The binder covers a mostly helical surface of a MafI family immunity protein from Actinomycetes. Acidic side chains lie there among aromatic and aliphatic ones, with a loop and some basic residues at one edge. The binder is a 122-residue nanobody (VHH), numbered sequentially along its chain and not by an antibody scheme. All structures and binding effects described here come from calculation, not experiment.

Target sequence, which may be one domain of the protein: MNHTQYPQYRSRLIELLNDSPITRAKVIQDVRELIVVGEYDLAFDTLCEWIYEDDLPISTAYHARLQELADEMNAVELVQALLEQVKDPK

Starting nanobody: QVQLVESGGGSAQPGGSLRLSCAVSGSTLKKALMGWFRQAPGKQRELVARILRVLDRTNYADSVKGRFTISRDNGWNTVYLQSNSLKPEDSAVYYCNVQYLDDDENSVLDYWGQGTQVTVSS

Computed backbone of the complex, before any changes:
Amino acid sequence: MNHTQYPQYRSRLIELLNDSPITRAKVIQDVRELIVVGEYDLAFDTLCEWIYEDDLPISTAYHARLQELADEMNAVELVQALLEQVKDPK
Amino acid sequence: QVQLVESGGGSAQPGGSLRLSCAVSGSTLKKALMGWFRQAPGKQRELVARILRVLDRTNYADSVKGRFTISRDNGWNTVYLQSNSLKPEDSAVYYCNVQYLDDDENSVLDYWGQGTQVTVSS
């Protein structure tokens, strides 16, 4: 991993996890562990996989935060797949 | 009861190929991901390859990229690892892994196979 290419990914991914709709304790633990050891692309993929599999609603603002990292995580298509789960409260 | 049965391990020469298979049975729950990990003597278990249900997205360890390919059958009942251009450092016990969606919101069913030995001569 190149230090100059990954500034503050750890804190950004921790915040994304904390703000996510995920409630499964095992998933939260798995993603957190991947972030701690610096496996940021695996952490991002795991987070998105479980939002997808559990059909969890996300806000437009949350999806935009995923998009901010999508290119850097080679995950543009993954984040696009989550568009159908965007549901803002009335 | 979930069963994961690995096969296809064995001995290879450097530059050779092996195809690992893992047959997964015993649950009708949806699988979120399947994968392969490996553990060499004196080392920690490490991810080799993983396939996710979302878009069949794959993850590979850097050490195997371009040489190993993960795939699955249409029914998510078998996951494969095509291991090409094998090196002595690929020698390890290879473990199949599956995670299921559990109806209980606070759990994930995470299962591991018994392992299959891959030995690449030095």

Every mutation is made in the binder, on the running best, which is initially the starting design.

Trial 1 tests K30F in CDR1, where the lysine forms a salt bridge with target E53. The mutation is predicted to impair binding severely and is dropped. The variant yields no reliable model of the complex, so its contacts are unknown. Phenylalanine cannot pair with a carboxylate, which may explain the loss.

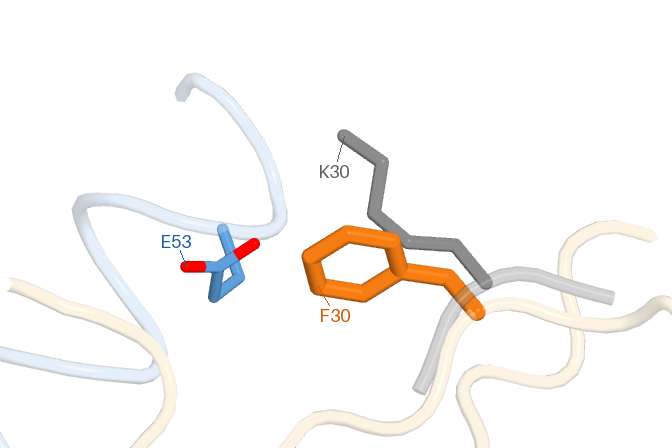
Binder mutation K30F beside target E53, with the old side chain in gray, the new one in orange and target residues in blue. These views use one predicted model apiece and draw its polar contacts as dashes; a bond that most other predictions lack is treated as absent in the text.

Trial 2 makes V108F in CDR3, where the valine rests against target K26 and W50. The predicted effect is a looser hold on the target, and valine stays. Again the binder cannot be placed with confidence. One possibility is that the ring is too large for the space valine fills.

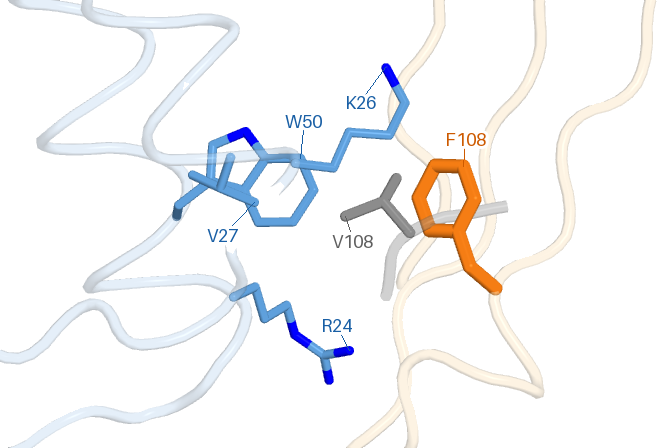
Binder mutation V108F with target R24, K26, V27 and W50.

In trial 3, L101I alters a CDR3 leucine that lies against target W50 and E53. The variant is likely to bind about as well as the running best and is not adopted. Isoleucine touches the same residues, as might be expected of an isomer. Elsewhere, binder L33 meets target E49 and binder K65 pairs with target D41, without evident benefit.

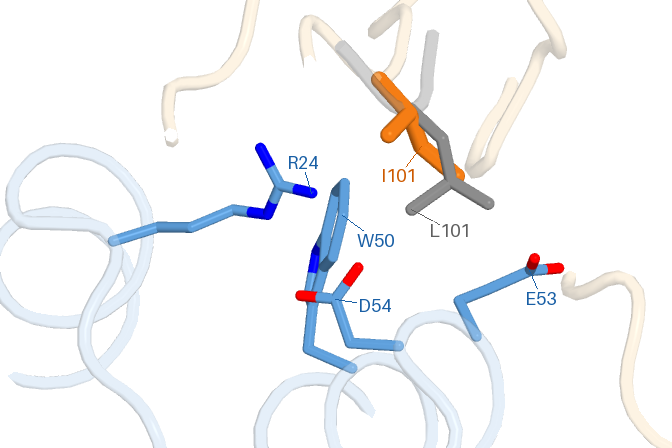
Binder mutation L101I with target R24, W50, E53 and D54.

Trial 4 introduces N59Q in CDR2, where the asparagine contacts target L42 and hydrogen-bonds to target D45. The binder comes out as likely looser than the running best, so asparagine remains. No dependable pose emerges. Glutamine carries the same amide on a longer chain, which suggests that reach matters here.

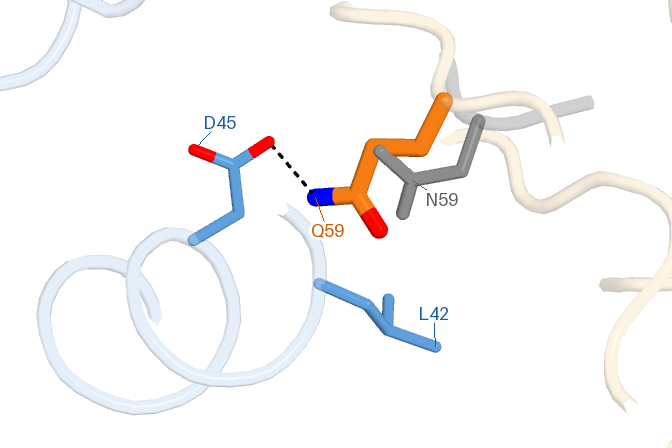
Binder mutation N59Q with target L42 and D45.

Trial 5 examines L52N, at a CDR2 leucine packed against target D45 and E49. The calculations indicate that the mutation favors complex formation, and the variant becomes the running best. The asparagine stays against target E49 and now hydrogen-bonds to it, while binder D110 stops packing on target K26. A small polar amide probably suits these carboxylates better than a hydrocarbon that offers them no bonding partner.

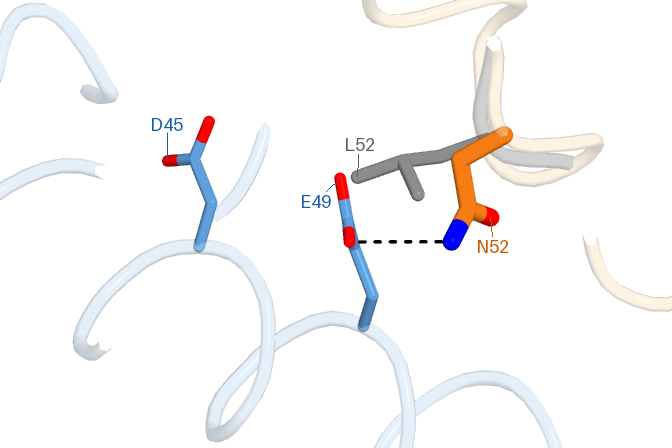
Binder mutation L52N with target D45 and E49.

Trial 6 makes A32V in CDR1, where the alanine touches target W50 in the running best. The variant is predicted to be better able to bind, and V32 is carried forward alongside N52. Valine contacts both target W50 and E53, and binder R57 regains packing against target D45. The added methyl groups plausibly fill space beside the tryptophan that alanine leaves open.

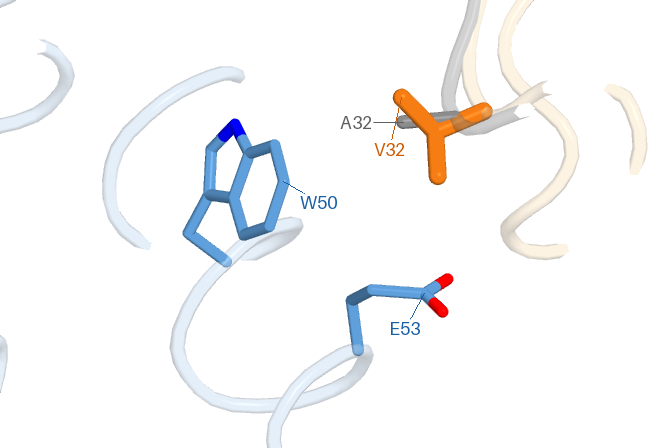
Binder mutation A32V with target W50 and E53.

In trial 7, L101R replaces the CDR3 leucine, which at this stage packs only on target W50. The mutation improves predicted binding and joins N52 and V32 in the running best. Arginine lies against target W50 and E53 and forms a salt bridge with E53. It appears to preserve leucine's packing while adding a charge pair, a gain that seems to outweigh its proximity to the like-charged target R24.

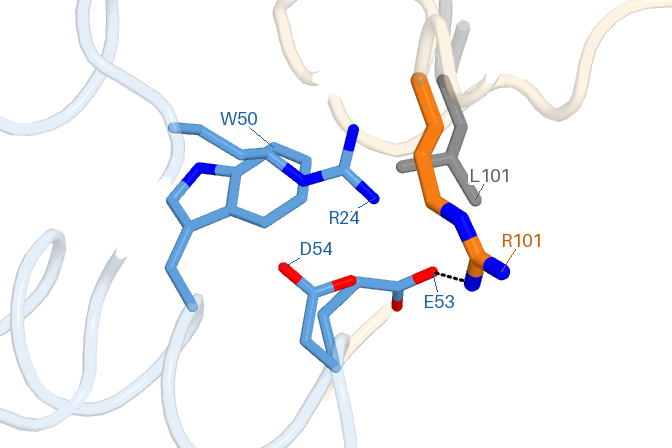
Binder mutation L101R with target R24, W50, E53 and D54.

Trial 8 tests R50T in CDR2. This arginine packs on target L42, hydrogen-bonds to target T46 and forms a salt bridge with target E49. The modelled hold on the target loosens, and the mutation is discarded. Threonine makes no lasting contact, probably because it is too short. Binder R57 pairs with target E49 instead but stops packing on target D45, and binder R101 trades packing on target E53 for a hydrogen bond to its backbone.

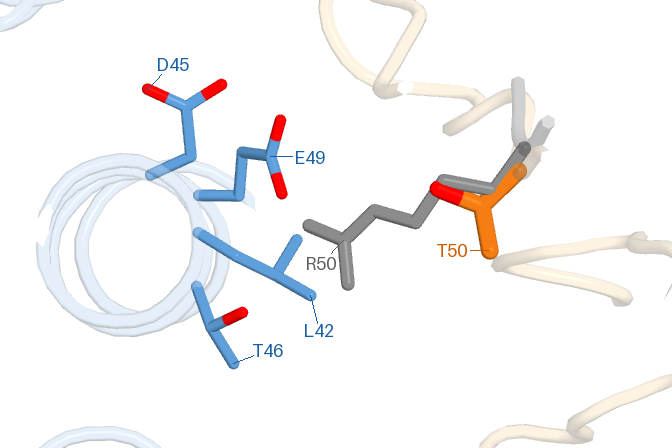
Binder mutation R50T with target L42, D45, T46 and E49.

Trial 9 makes R57T in CDR2. The arginine lies against target D45, A75 and L78, forms a salt bridge with D45 and hydrogen-bonds to the backbone of target N74. The variant is likely to bind far less avidly than the running best and is set aside. Threonine does not engage the target consistently. Binder K30 and R50 also lose their salt bridges, and binder N59 its hydrogen bond, so the long, charged arginine may help seat the wider interface.

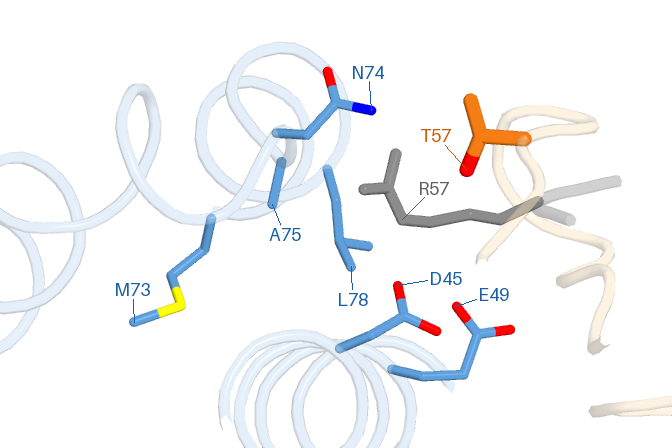
Binder mutation R57T with target D45, E49, M73, N74, A75 and L78.

Trial 10 tries R57Y, replacing the same arginine that links target D45 to the N74 backbone. The binder is predicted to be much looser than the running best, which stands. Tyrosine keeps the packing on target D45, A75 and L78 and even the backbone hydrogen bond, but not the salt bridge. Among other shifts, binder R50 switches its pairing from target E49 to D45, and binder L55 leaves target L78. The missing positive charge is the likeliest cause.

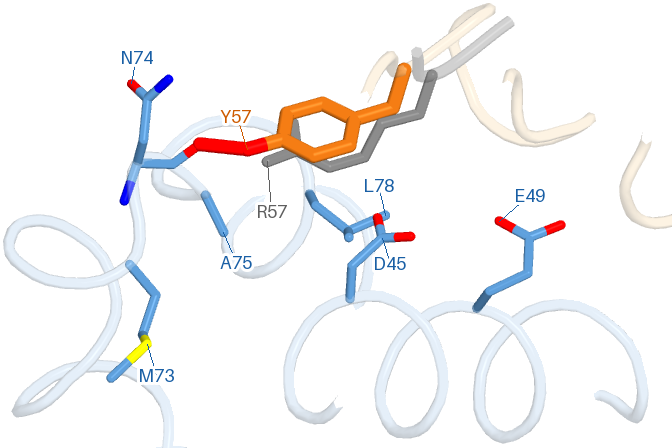
Binder mutation R57Y with target D45, E49, M73, N74, A75 and L78.

In trial 11, N52F replaces the CDR2 asparagine that touches and hydrogen-bonds to target E49. By calculation the mutation disfavors complex formation, and N52 is retained. Phenylalanine still contacts target E49 but cannot make the hydrogen bond. Both leucine and phenylalanine fare worse than asparagine, consistent with a preference for a polar donor.

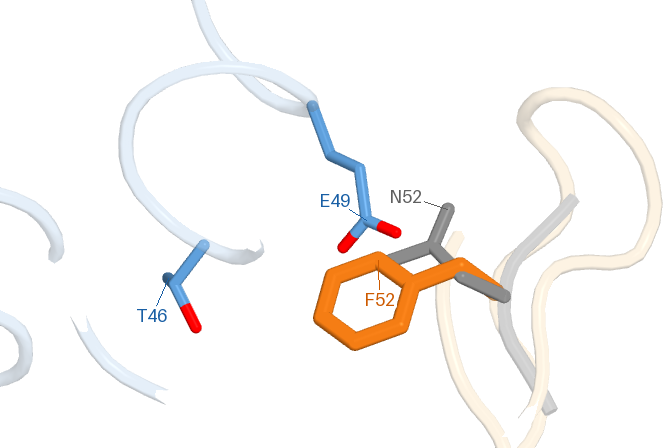
Binder mutation N52F with target T46 and E49.

Trial 12 tests R57F, at the arginine that pairs with target D45, bonds to the N74 backbone and packs on A75 and L78. The variant is expected to be far less able to bind and is not kept. The ring preserves the packing but neither polar interaction, while binder R101 gains a hydrogen bond to the backbone of target E53. Together with the threonine and tyrosine results, this suggests that bulk cannot substitute for arginine's charge.

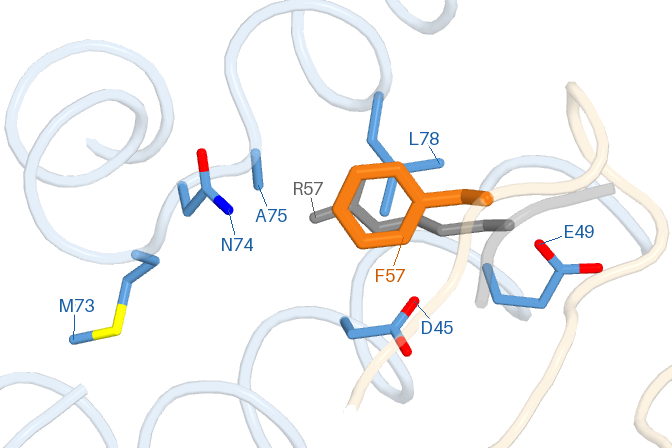
Binder mutation R57F with target D45, E49, M73, N74, A75 and L78.

Trial 13 makes L55G in CDR2, where the leucine rests on target E77 and L78. The mutation greatly impairs predicted binding, and leucine stays. Glycine has no stable contact, binder R50 loses its salt bridge to target E49, and binder R57 loses its bond to the target N74 backbone. New contacts, including one from binder Q99 to target D30, do not compensate. Removing the side chain probably costs hydrophobic packing and may also make the loop more flexible.

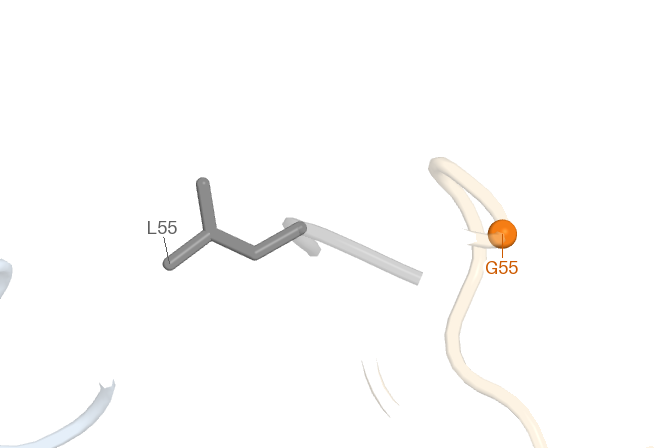
Binder mutation L55G, with the old binder laid onto the new pose and no target residue near enough to draw.

In trial 14, R101G removes the CDR3 side chain that packs on target W50 and E53 and pairs with E53 near target R24. The computed hold on the target is looser, so R101 remains. Glycine only grazes target R24 and W50, and several CDR2 contacts shift or disappear. Relief from the nearby like charge apparently does not repay the lost packing and salt bridge.

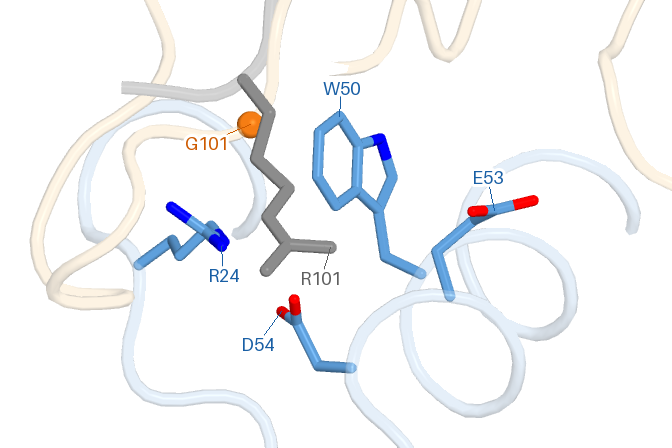
Binder mutation R101G with target R24, W50, E53 and D54.

Trial 15 tests L55I, at the CDR2 leucine lying on target E77 and L78. The variant is likely to bind about as avidly as the running best, which is unchanged. Isoleucine covers the same residues, although binder R57 loses contact with target L78 and binder D110 its salt bridge to target K26. In view of the glycine result, this position seems to need aliphatic bulk but to tolerate either branching pattern.

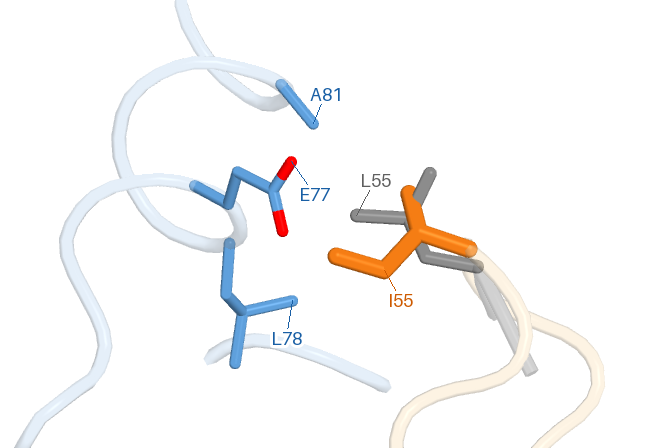
Binder mutation L55I with target E77, L78 and A81.

Trial 16 introduces V108E at the CDR3 valine packed against target K26 and W50. The binder is likely looser than the running best, and the mutation is rejected. Glutamate neither pairs with target K26 nor holds any other steady contact. Binder N52 and V54 gain hydrogen bonds, but binder R50 and R101 lose their salt bridges. Since phenylalanine also fares poorly, the site probably prefers a compact nonpolar side chain.

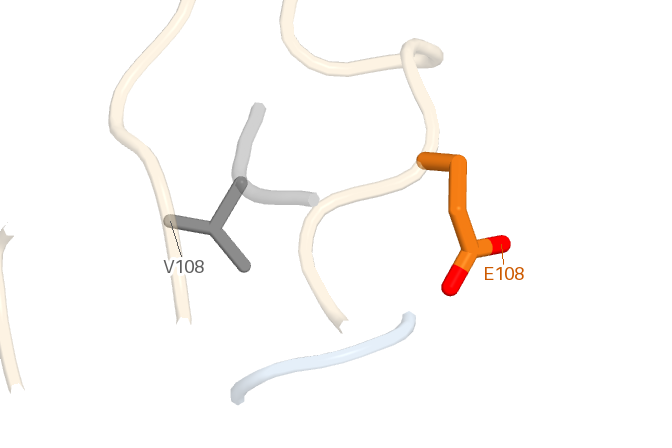
Binder mutation V108E, with the old binder superposed on the new pose and no target residue within drawing range.

Trial 17 makes N106Y in CDR3, where the asparagine hydrogen-bonds to the side chain and backbone of target T23 and packs on target R24. The calculations indicate a roughly neutral effect on complex formation, and N106 stays. Tyrosine gives up the backbone bond but still hydrogen-bonds to target T23 and packs on both T23 and R24. Binder R101 also bonds to the backbone of target E53. The gains and the loss may simply cancel.

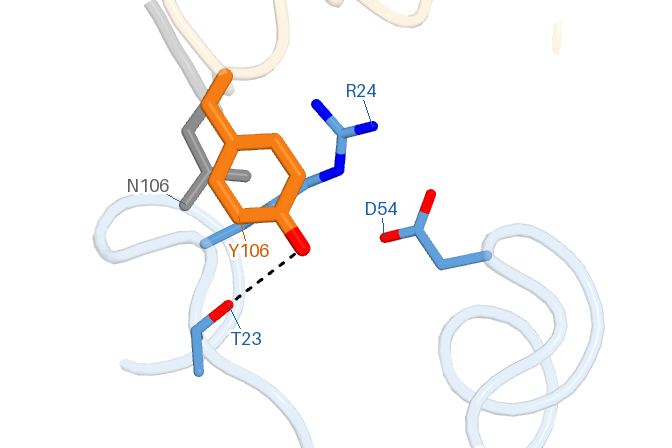
Binder mutation N106Y with target T23, R24 and D54.

The overall best design is the one from trial 7, carrying A32V, L52N and L101R. It is predicted to bind far better than the starting nanobody, and its interface is modelled with confidence.

Final nanobody: QVQLVESGGGSAQPGGSLRLSCAVSGSTLKKVLMGWFRQAPGKQRELVARINRVLDRTNYADSVKGRFTISRDNGWNTVYLQSNSLKPEDSAVYYCNVQYRDDDENSVLDYWGQGTQVTVSS

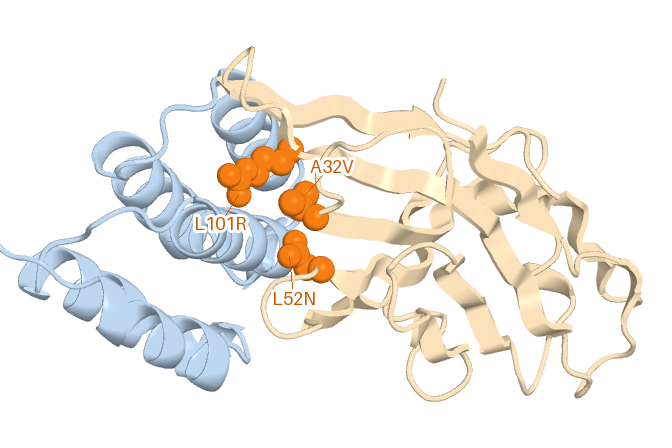
The whole final complex, with the target in pale blue, the binder in pale orange and side chains that differ from the start as orange spheres.

The predictions favor a binder that meets the target's acidic residues with long, positively charged side chains. Binder R57 pairs with target D45, binder R50 with target E49, and binder K30 and R101 with target E53. Every uncharged replacement tried at these positions is predicted to bind less well, most sharply at 57 and 30. Short amides suit binder positions 52 and 59, where they hydrogen-bond to target E49 and D45.

Around this polar network, the models favor modest aliphatic side chains: valine at binder positions 32 and 108 against target W50, and leucine or isoleucine at 55 against target E77 and L78. Binder position 106, beside target T23 and R24, accepts either asparagine or tyrosine. The changes the predictions disfavor are aromatic rings at binder positions 30, 52, 57 and 108, threonine at 50 or 57, glycine at 55 or 101, the longer glutamine at 59, and glutamate at 108.